# Mutations in an antibody Fv modelled against YcnE

The target was the putative monooxygenase YcnE from Bacillus.

Target sequence: MIVLQAYIKVKPEKREEFLSEAQSLVQHSRAEEGNAQYDLFEKVGEENTFVMLEKWKDEAAMKFHNETAHFQGFVAKGKELLSAPLDVVRTELSE

Starting Fv, with heavy and light chains each numbered sequentially: VH: QITLKESGPTLVKPTQTLTLTCTFSGFSDSTTNIDISWIRQPPGKALEWLASIWFNDLEVYNPSLKSRLTVTKDTSKNQVVLTMTNMDPVDTATYYCARVYHLDLDYWGQGTLVTVSS VL: DIQMTQSPSSLSTSVGDRVTITCRASQDISDLLAWYQQKPGKAPKLLIYDADTLQSGVASRFSGSGSGTDFTFTISSLQPEDVATYFCQQTKSLHITFGQGTKLEIK

The two are predicted to dock like this:
Amino acid sequence: MIVLQAYIKVKPEKREEFLSEAQSLVQHSRAEEGNAQYDLFEKVGEENTFVMLEKWKDEAAMKFHNETAHFQGFVAKGKELLSAPLDVVRTELSE
Amino acid sequence: QITLKESGPTLVKPTQTLTLTCTFSGFSDSTTNIDISWIRQPPGKALEWLASIWFNDLEVYNPSLKSRLTVTKDTSKNQVVLTMTNMDPVDTATYYCARVYHLDLDYWGQGTLVTVSS
Amino acid sequence: DIQMTQSPSSLSTSVGDRVTITCRASQDISDLLAWYQQKPGKAPKLLIYDADTLQSGVASRFSGSGSGTDFTFTISSLQPEDVATYFCQQTKSLHITFGQGTKLEIK
């Protein structure tokens, strides 16, 4: 089991577009066979700072996710929507 | 602080495969957040992007060169490796690796000149 | 892919002069444009990102402006150490593309 915490900083003027794109990303990512969790949270007291909490069964599941249209489509908009690049923390769980 | 350095052969014969290594250091505790691009510059000419590899191992290639390029990352060695097949004299250039930060190229290696000649 | 057209290709001017270089994108890239300086024999150095924001440690005589498809890079008063080739880069697409460069020389 692989856990990802992807920290996301959104441009204030792009908040609504980001939330729309993120909702689509979450919906499609949860439908992937290898996905155990895909949830977006906003930091209390720090508007437009988010974390995506992700759980993937293994490396193969993550590789599949990275090649999906919904993930690549979201990444392609990153410069337009985000004020900084994603900051991803990875943790491996033995079970 | 943050440094990048290209290494590999400086002379390659036509049809051979070029392998270049970018070694990076000075990044924070997590090396999984390193995004690296390879760029080349023929003598006296414009910069040409070749490939990028992202922290999540997403590989992006210049479409005109995609069939000849492979980029890989070994985070345990702090290295990104570029492989380019079927080298030709027109591929003579200085090859750079650079850190990508929000699609800006904010840190560059010094570059390595690769000459393709019989 | 997004193509970047830079002009002029070369420029020769005097110390203290105002220098202007332009860059045009083949499609709307908002303010997602970077400018680089490359001195002879050196790697490029990032000067400006997001069209108009100076990178840390960059002298205030450098500036950028523009949005959409047309962008301008300016040196307010040319110094001897500014002899270099200058490049623009669109930063909208993962397929990185550069302008052809402008070689700046002193008369």
């Amino acid at each position: 089991m692989i856990v990802l915490q992807a920290y996301i900083k959104v441009k204030p003027e792009k908040r609504e577009e980001f939330l729309s794109e993120a909702q689509s990303l979450v919906q499609h990512s949860r439908a992937e066979e290898g996905n155990a969790q895909y949830d977006l949270f906003e930091k209390v007291g720090e508007e437009n700072t988010f974390v995506m909490l992700e759980k993937w069964k293994d490396e193969a599941a993550m590789k599949f996710h990275n090649e999906t249209a919904h993930f690549q489509g979201f990444v392609a908009k990153g410069k337009e929507l985000l004020s900084a690049p994603l900051d991803v923390v990875r943790t491996e769980l033995s079970e | 602080q943050i440094t990048l350095k290209e290494s590999g052969p400086t002379l390659v014969k036509p049809t051979q495969t070029l392998t270049l290594t970018c070694t990076f250091s000075g990044f924070s505790d997590s090396t999984t957040n390193i995004d690296i691009s390879w760029i080349r510059q023929p003598p006296g000419k414009a910069l040409e992007w070749l490939a990028s590899i992202w922290f999540n191992d997403l590989e992006v290639y210049n479409p005109s060169l995609k069939s000849r390029l492979t980029v890989t990352k070994d985070t345990s060695k702090n290295q990104v490796v570029l492989t380019m097949t079927n080298m030709d004299p027109v591929d003579t250039a200085t090859y750079y690796c650079a850190r990508v930060y929000h699609l800006d190229l904010d840190y560059w290696g010094q570059g390595t000149l690769v000459t393709v000649s019989s | 892919d997004i193509q970047m057209t830079q002009s002029p290709s070369s420029l020769s001017t005097s110390v203290g002069d105002r220098v202007t270089i332009t860059c045009r994108a083949s499609q709307d890239i908002s303010d997602l444009l970077a400018w680089y300086q490359q001195k002879p024999g050196k790697a490029p150095k990032l000067l400006i990102y997001d069209a108009d924001t100076l990178q840390s440690g960059v002298a205030s005589r450098f500036s950028g402006s523009g949005s959409g498809t047309d962008f301008t890079f300016t040196i307010s008063s040319l110094q001897p150490e500014d002899v270099a080739t200058y490049f623009c880069q669109q930063t909208k697409s993962l397929h990185i593309t550069f302008g052809q460069g402008t070689k700046l020389e002193i008369k």

All structures and binding effects described here were computed, and would need to be confirmed by experiment.

## Trial 1: heavy H102→F

Under heavy H102→F, the interface was predicted to become weaker, so the starting design remained the incumbent. In CDR-H3, histidine had lain against target K79 and the L82–P85 loop. Phenylalanine covered the same residues but could not repeat the hydrogen bond to the backbone of target L82. Elsewhere, light T91 gained a hydrogen bond to target K79, and heavy D57 approached the like-charged target E59. Keeping a ring without its polar bond may have been a poor exchange.

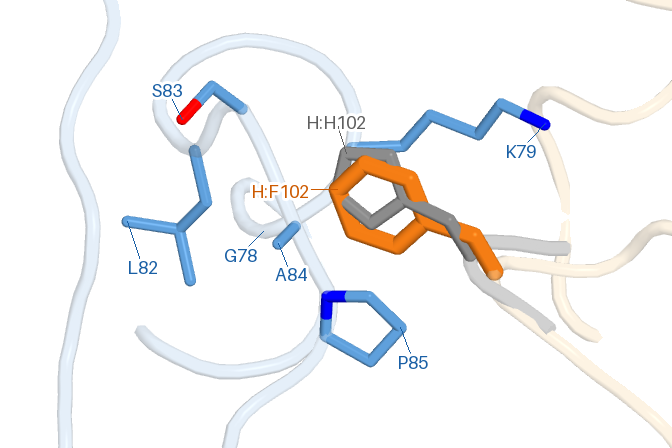
Heavy H102→F, with the old side chain in gray, the new one in orange, and target G78, K79 and L82–P85 in blue. Throughout, dashed lines are the polar contacts of just the one model drawn; the text goes by what most predictions agree on, which may be fewer bonds.

## Trial 2: heavy N33→W

Versus the incumbent, the heavy N33→W variant was predicted to be much the weaker binder. This CDR-H1 asparagine had hydrogen-bonded to D87 and the V88 backbone on a target strand. With tryptophan, the complex could not be modelled reliably, perhaps because the bulky ring could neither fit nor replace those bonds.

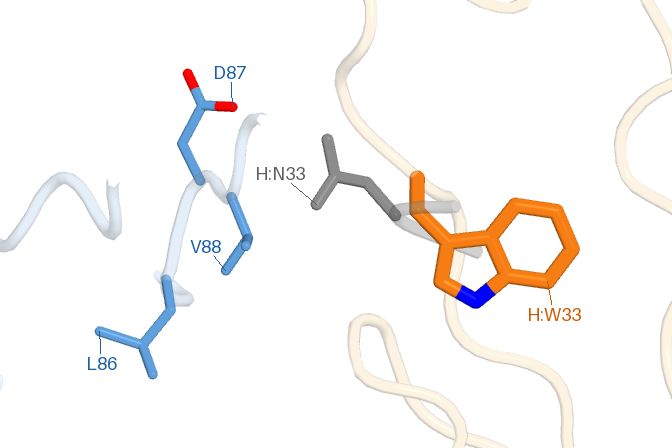
Heavy N33→W beside target L86, D87 and V88.

## Trial 3: heavy F55→W

Computed binding after heavy F55→W was on par with that of the incumbent, and phenylalanine was retained. Either ring at this CDR-H2 position rested on target L86 and V88. The hydrophobic patch apparently accommodated the larger ring without rewarding it.

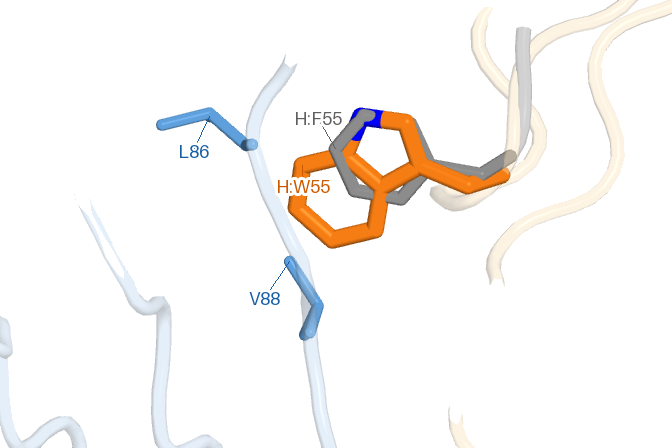
Heavy F55→W with target L86 and V88.

## Trial 4: heavy Y101→W

With heavy Y101→W in place, the binder underperformed the incumbent in the predictions. Both side chains lay against target P85 from CDR-H3. Aromatic rings often pair well with proline, and the unchanged contact did not explain the decline.

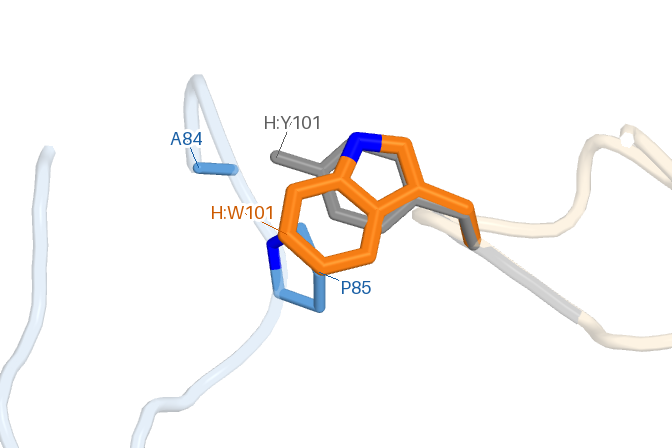
Heavy Y101→W near target A84 and P85.

## Trial 5: heavy H102→L

With heavy H102→L, the binder was expected to bind more tightly, and it became the incumbent. Leucine kept the backbone hydrogen bond to target K79 and the packing against A84 and P85. It gave up histidine's packing on target K79, L82 and S83 and the bond to L82, while heavy W54 gained contact with target V75. A compact aliphatic side chain may have suited the nonpolar alanine and proline better than a ring, letting CDR-H2 settle against the target helix.

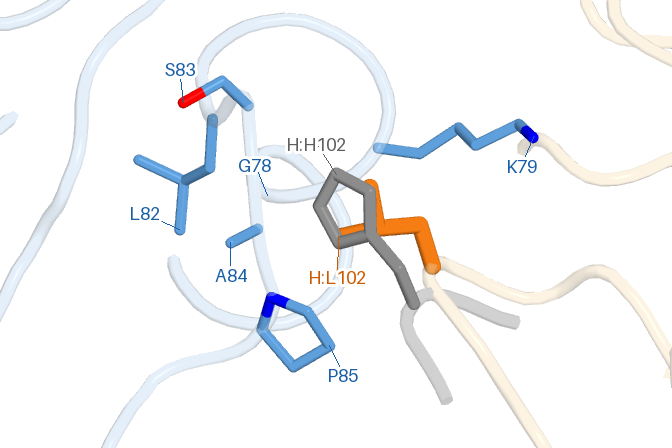
Heavy H102→L with target G78, K79 and L82–P85.

## Trial 6: heavy N33→I

With heavy N33→I installed, the Fv was predicted to be a far inferior binder, and no dependable binding arrangement emerged. Isoleucine is much closer to asparagine in size than tryptophan is, but its side chain cannot hydrogen-bond to target D87 or V88. Together, the two mutations suggested that this site needed well-placed polar groups.

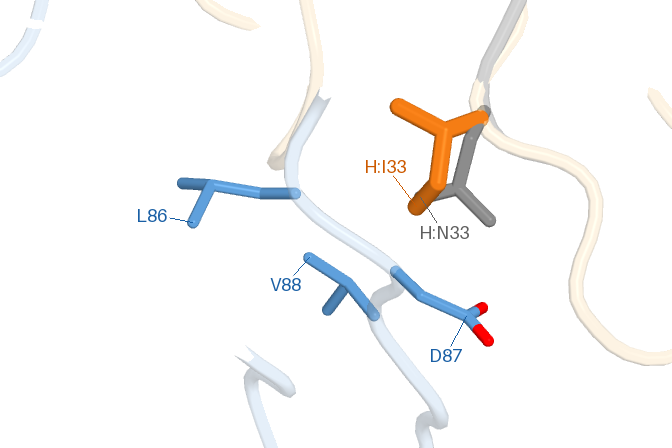
Heavy N33→I beside target L86, D87 and V88.

## Trial 7: heavy V60→L

Under heavy V60→L, the modelled interface became stronger, and the mutation was carried forward alongside heavy H102→L. Valine at this CDR-H2 position had made no consistent target contact, whereas leucine grazed Q72 on a target helix. The added reach may have helped, although so faint a contact hardly explained the gain.

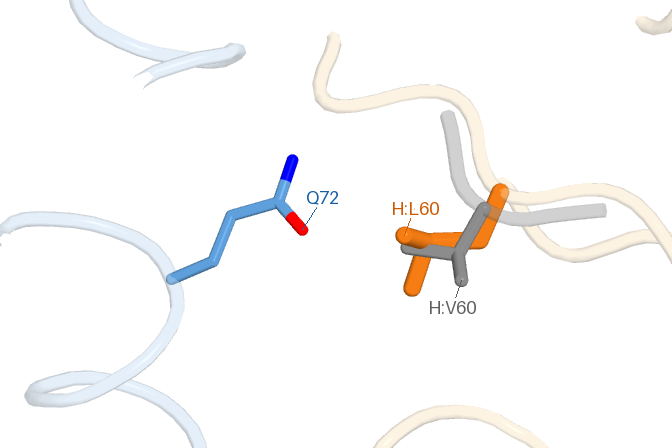
Heavy V60→L near target Q72.

## Trial 8: light T91→W

The light T91→W variant was computed to be a much weaker binder than the incumbent. Threonine in CDR-L3 had only brushed target K79, and the variant could not be placed on the target with confidence. That lysine was already surrounded by binder residues, including its salt-bridge partners heavy D104 and light D50, so tryptophan plausibly overcrowded the site.

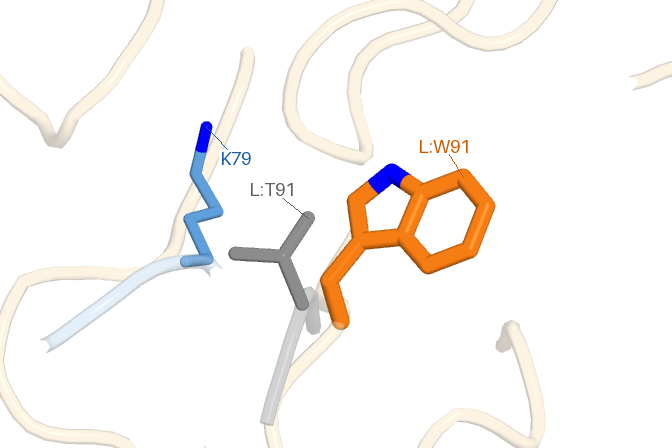
Light T91→W next to target K79.

## Trial 9: heavy L102→F

Predicted binding after heavy L102→F was worse than that of the incumbent. Phenylalanine kept leucine's contacts and restored packing against target K79, L82 and S83. Light T91 also bonded to and packed against target K79, but light L94 lost contact with target Q72. As in trial 1, the ring seemed a poorer fit, possibly because it shifted the neighbouring loops.

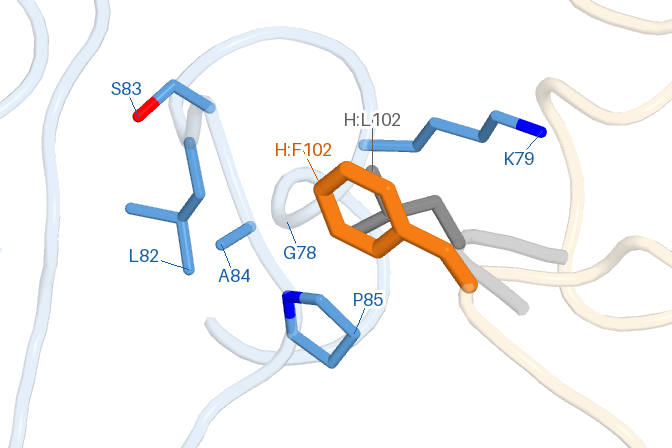
Heavy L102→F with target G78, K79 and L82–P85.

## Trial 10: heavy L60→F

With heavy L60→F in place, the binder was predicted to underperform the incumbent. The ring reached target V75 as well as Q72, but only skimmed them. Heavy L58 gained packing against target F71, while heavy N56 lost a hydrogen bond to target N66 and light L94 lost contact with target Q72. Those losses may have outweighed the additions.

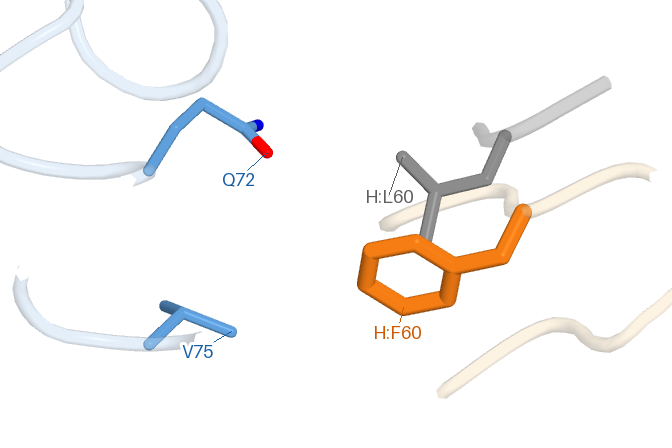
Heavy L60→F near target Q72 and V75.

## Trial 11: light L94→G

With light L94→G, the binder was expected to bind far less tightly. This CDR-L3 leucine had covered Q72, V75 and A76 on the target helix, and without it no convincing complex was obtained. Glycine presumably removed that packing and may also have loosened the loop.

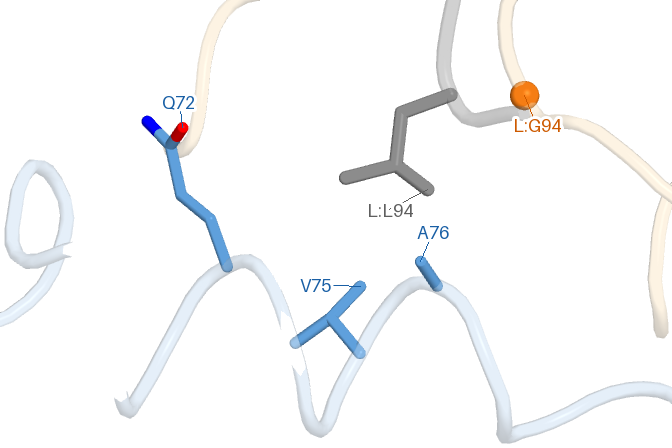
Light L94→G beside target Q72, V75 and A76.

## Trial 12: heavy Y101→L

Installing heavy Y101→L gave an inferior binder in the predictions. Leucine still met target P85, as tyrosine had, and heavy F55 gained contact with target F71, so the contacts offered no clear cause. Taken with trial 4, the result suggested that tyrosine's particular shape suited the proline.

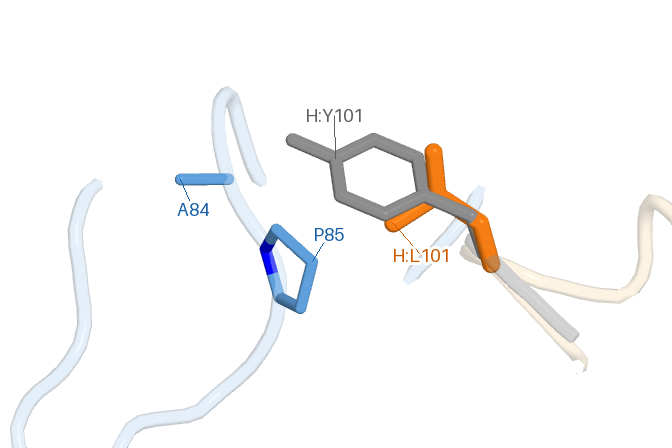
Heavy Y101→L near target A84 and P85.

## Trial 13: heavy L102→I

Under heavy L102→I, the computed interface became weaker. Isoleucine packed against target K79, A84 and P85 but lost leucine's backbone hydrogen bond to K79. New packing by heavy F55 on target F71 and V75, and by light T91 on target K79, did not compensate. Branching next to the backbone may have disturbed the geometry that the bond required.

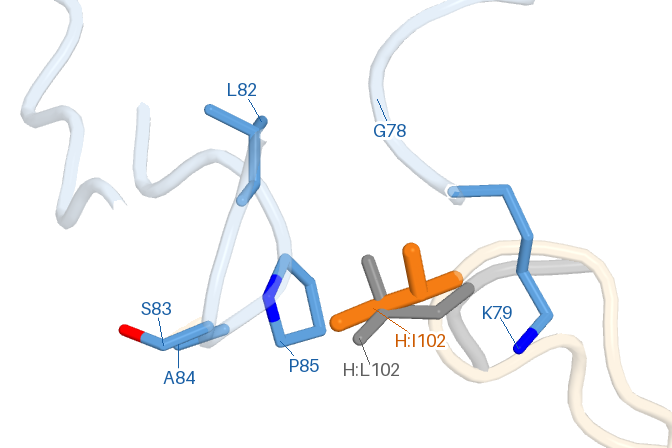
Heavy L102→I with target G78, K79 and L82–P85.

## Trial 14: heavy L102→Y

Versus the incumbent, the heavy L102→Y variant was predicted to be a far weaker binder. Leucine had fitted against target A84 and P85, whereas the variant's placement was too uncertain to assign contacts. Tyrosine may have compounded phenylalanine's poor fit by adding a hydroxyl that needed both room and a partner.

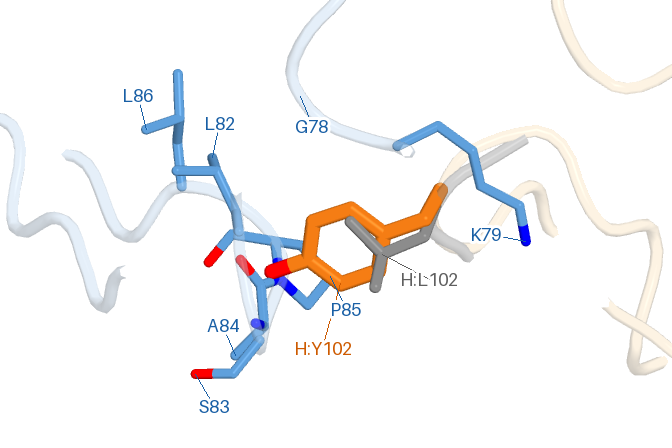
Heavy L102→Y, overlaid on the incumbent's pose, with target G78, K79 and L82–L86.

## Trial 15: heavy N56→M

Modelled binding after heavy N56→M was better than that of the incumbent, and the mutation was kept. In CDR-H2, methionine gave up asparagine's side-chain hydrogen bond to target N66 but preserved the backbone one. It retained contact with target F71 and also reached L4 and V88 on the target's strands. Heavy F55 gained packing against target F71 and V75, and heavy L58 against target F71. The flexible, nonpolar side chain probably completed a hydrophobic cluster worth more than the lost bond.

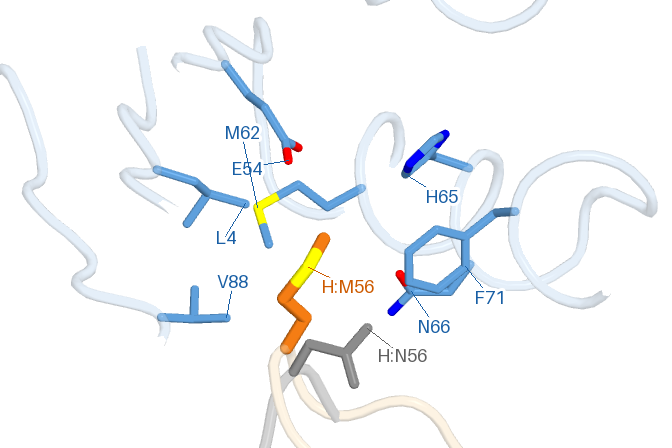
Heavy N56→M among target L4, N66, F71 and V88.

## The final design and what the target favored

The best design carried heavy N56→M + heavy V60→L + heavy H102→L. It was predicted to bind far better than the starting Fv, with a confidently modelled interface.

Final sequence: VH: QITLKESGPTLVKPTQTLTLTCTFSGFSDSTTNIDISWIRQPPGKALEWLASIWFMDLELYNPSLKSRLTVTKDTSKNQVVLTMTNMDPVDTATYYCARVYLLDLDYWGQGTLVTVSS VL: DIQMTQSPSSLSTSVGDRVTITCRASQDISDLLAWYQQKPGKAPKLLIYDADTLQSGVASRFSGSGSGTDFTFTISSLQPEDVATYFCQQTKSLHITFGQGTKLEIK

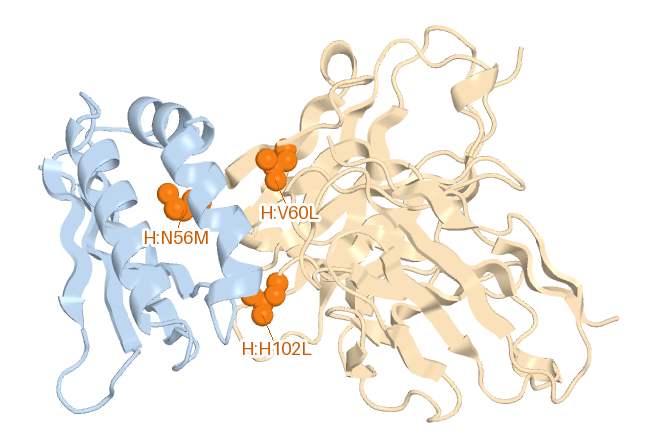
The whole final complex, with the target in pale blue, the binder in pale orange and the mutated side chains as orange spheres.

The predictions favored nonpolar coverage of the target's helical and strand surfaces. Heavy W54, F55, M56 and L58 together covered target L4, F71, V75, L86 and V88, while light L94 lay across target Q72, V75 and A76. Methionine was preferred to asparagine at heavy 56, and leucine to valine or phenylalanine at the peripheral heavy 60. At the target's A84–P85 loop, the preferred pair was tyrosine at heavy 101 and leucine at heavy 102, with the latter's backbone bond to target K79 intact.

The favored designs also kept two polar anchors: heavy N33 bonded to target D87 and V88, and the acidic heavy D104 and light D50 paired with target K79. The predictions argued against bulky or nonpolar replacements for heavy N33, rings or isoleucine at heavy 102, a large side chain at light 91, and removal of the light L94 side chain.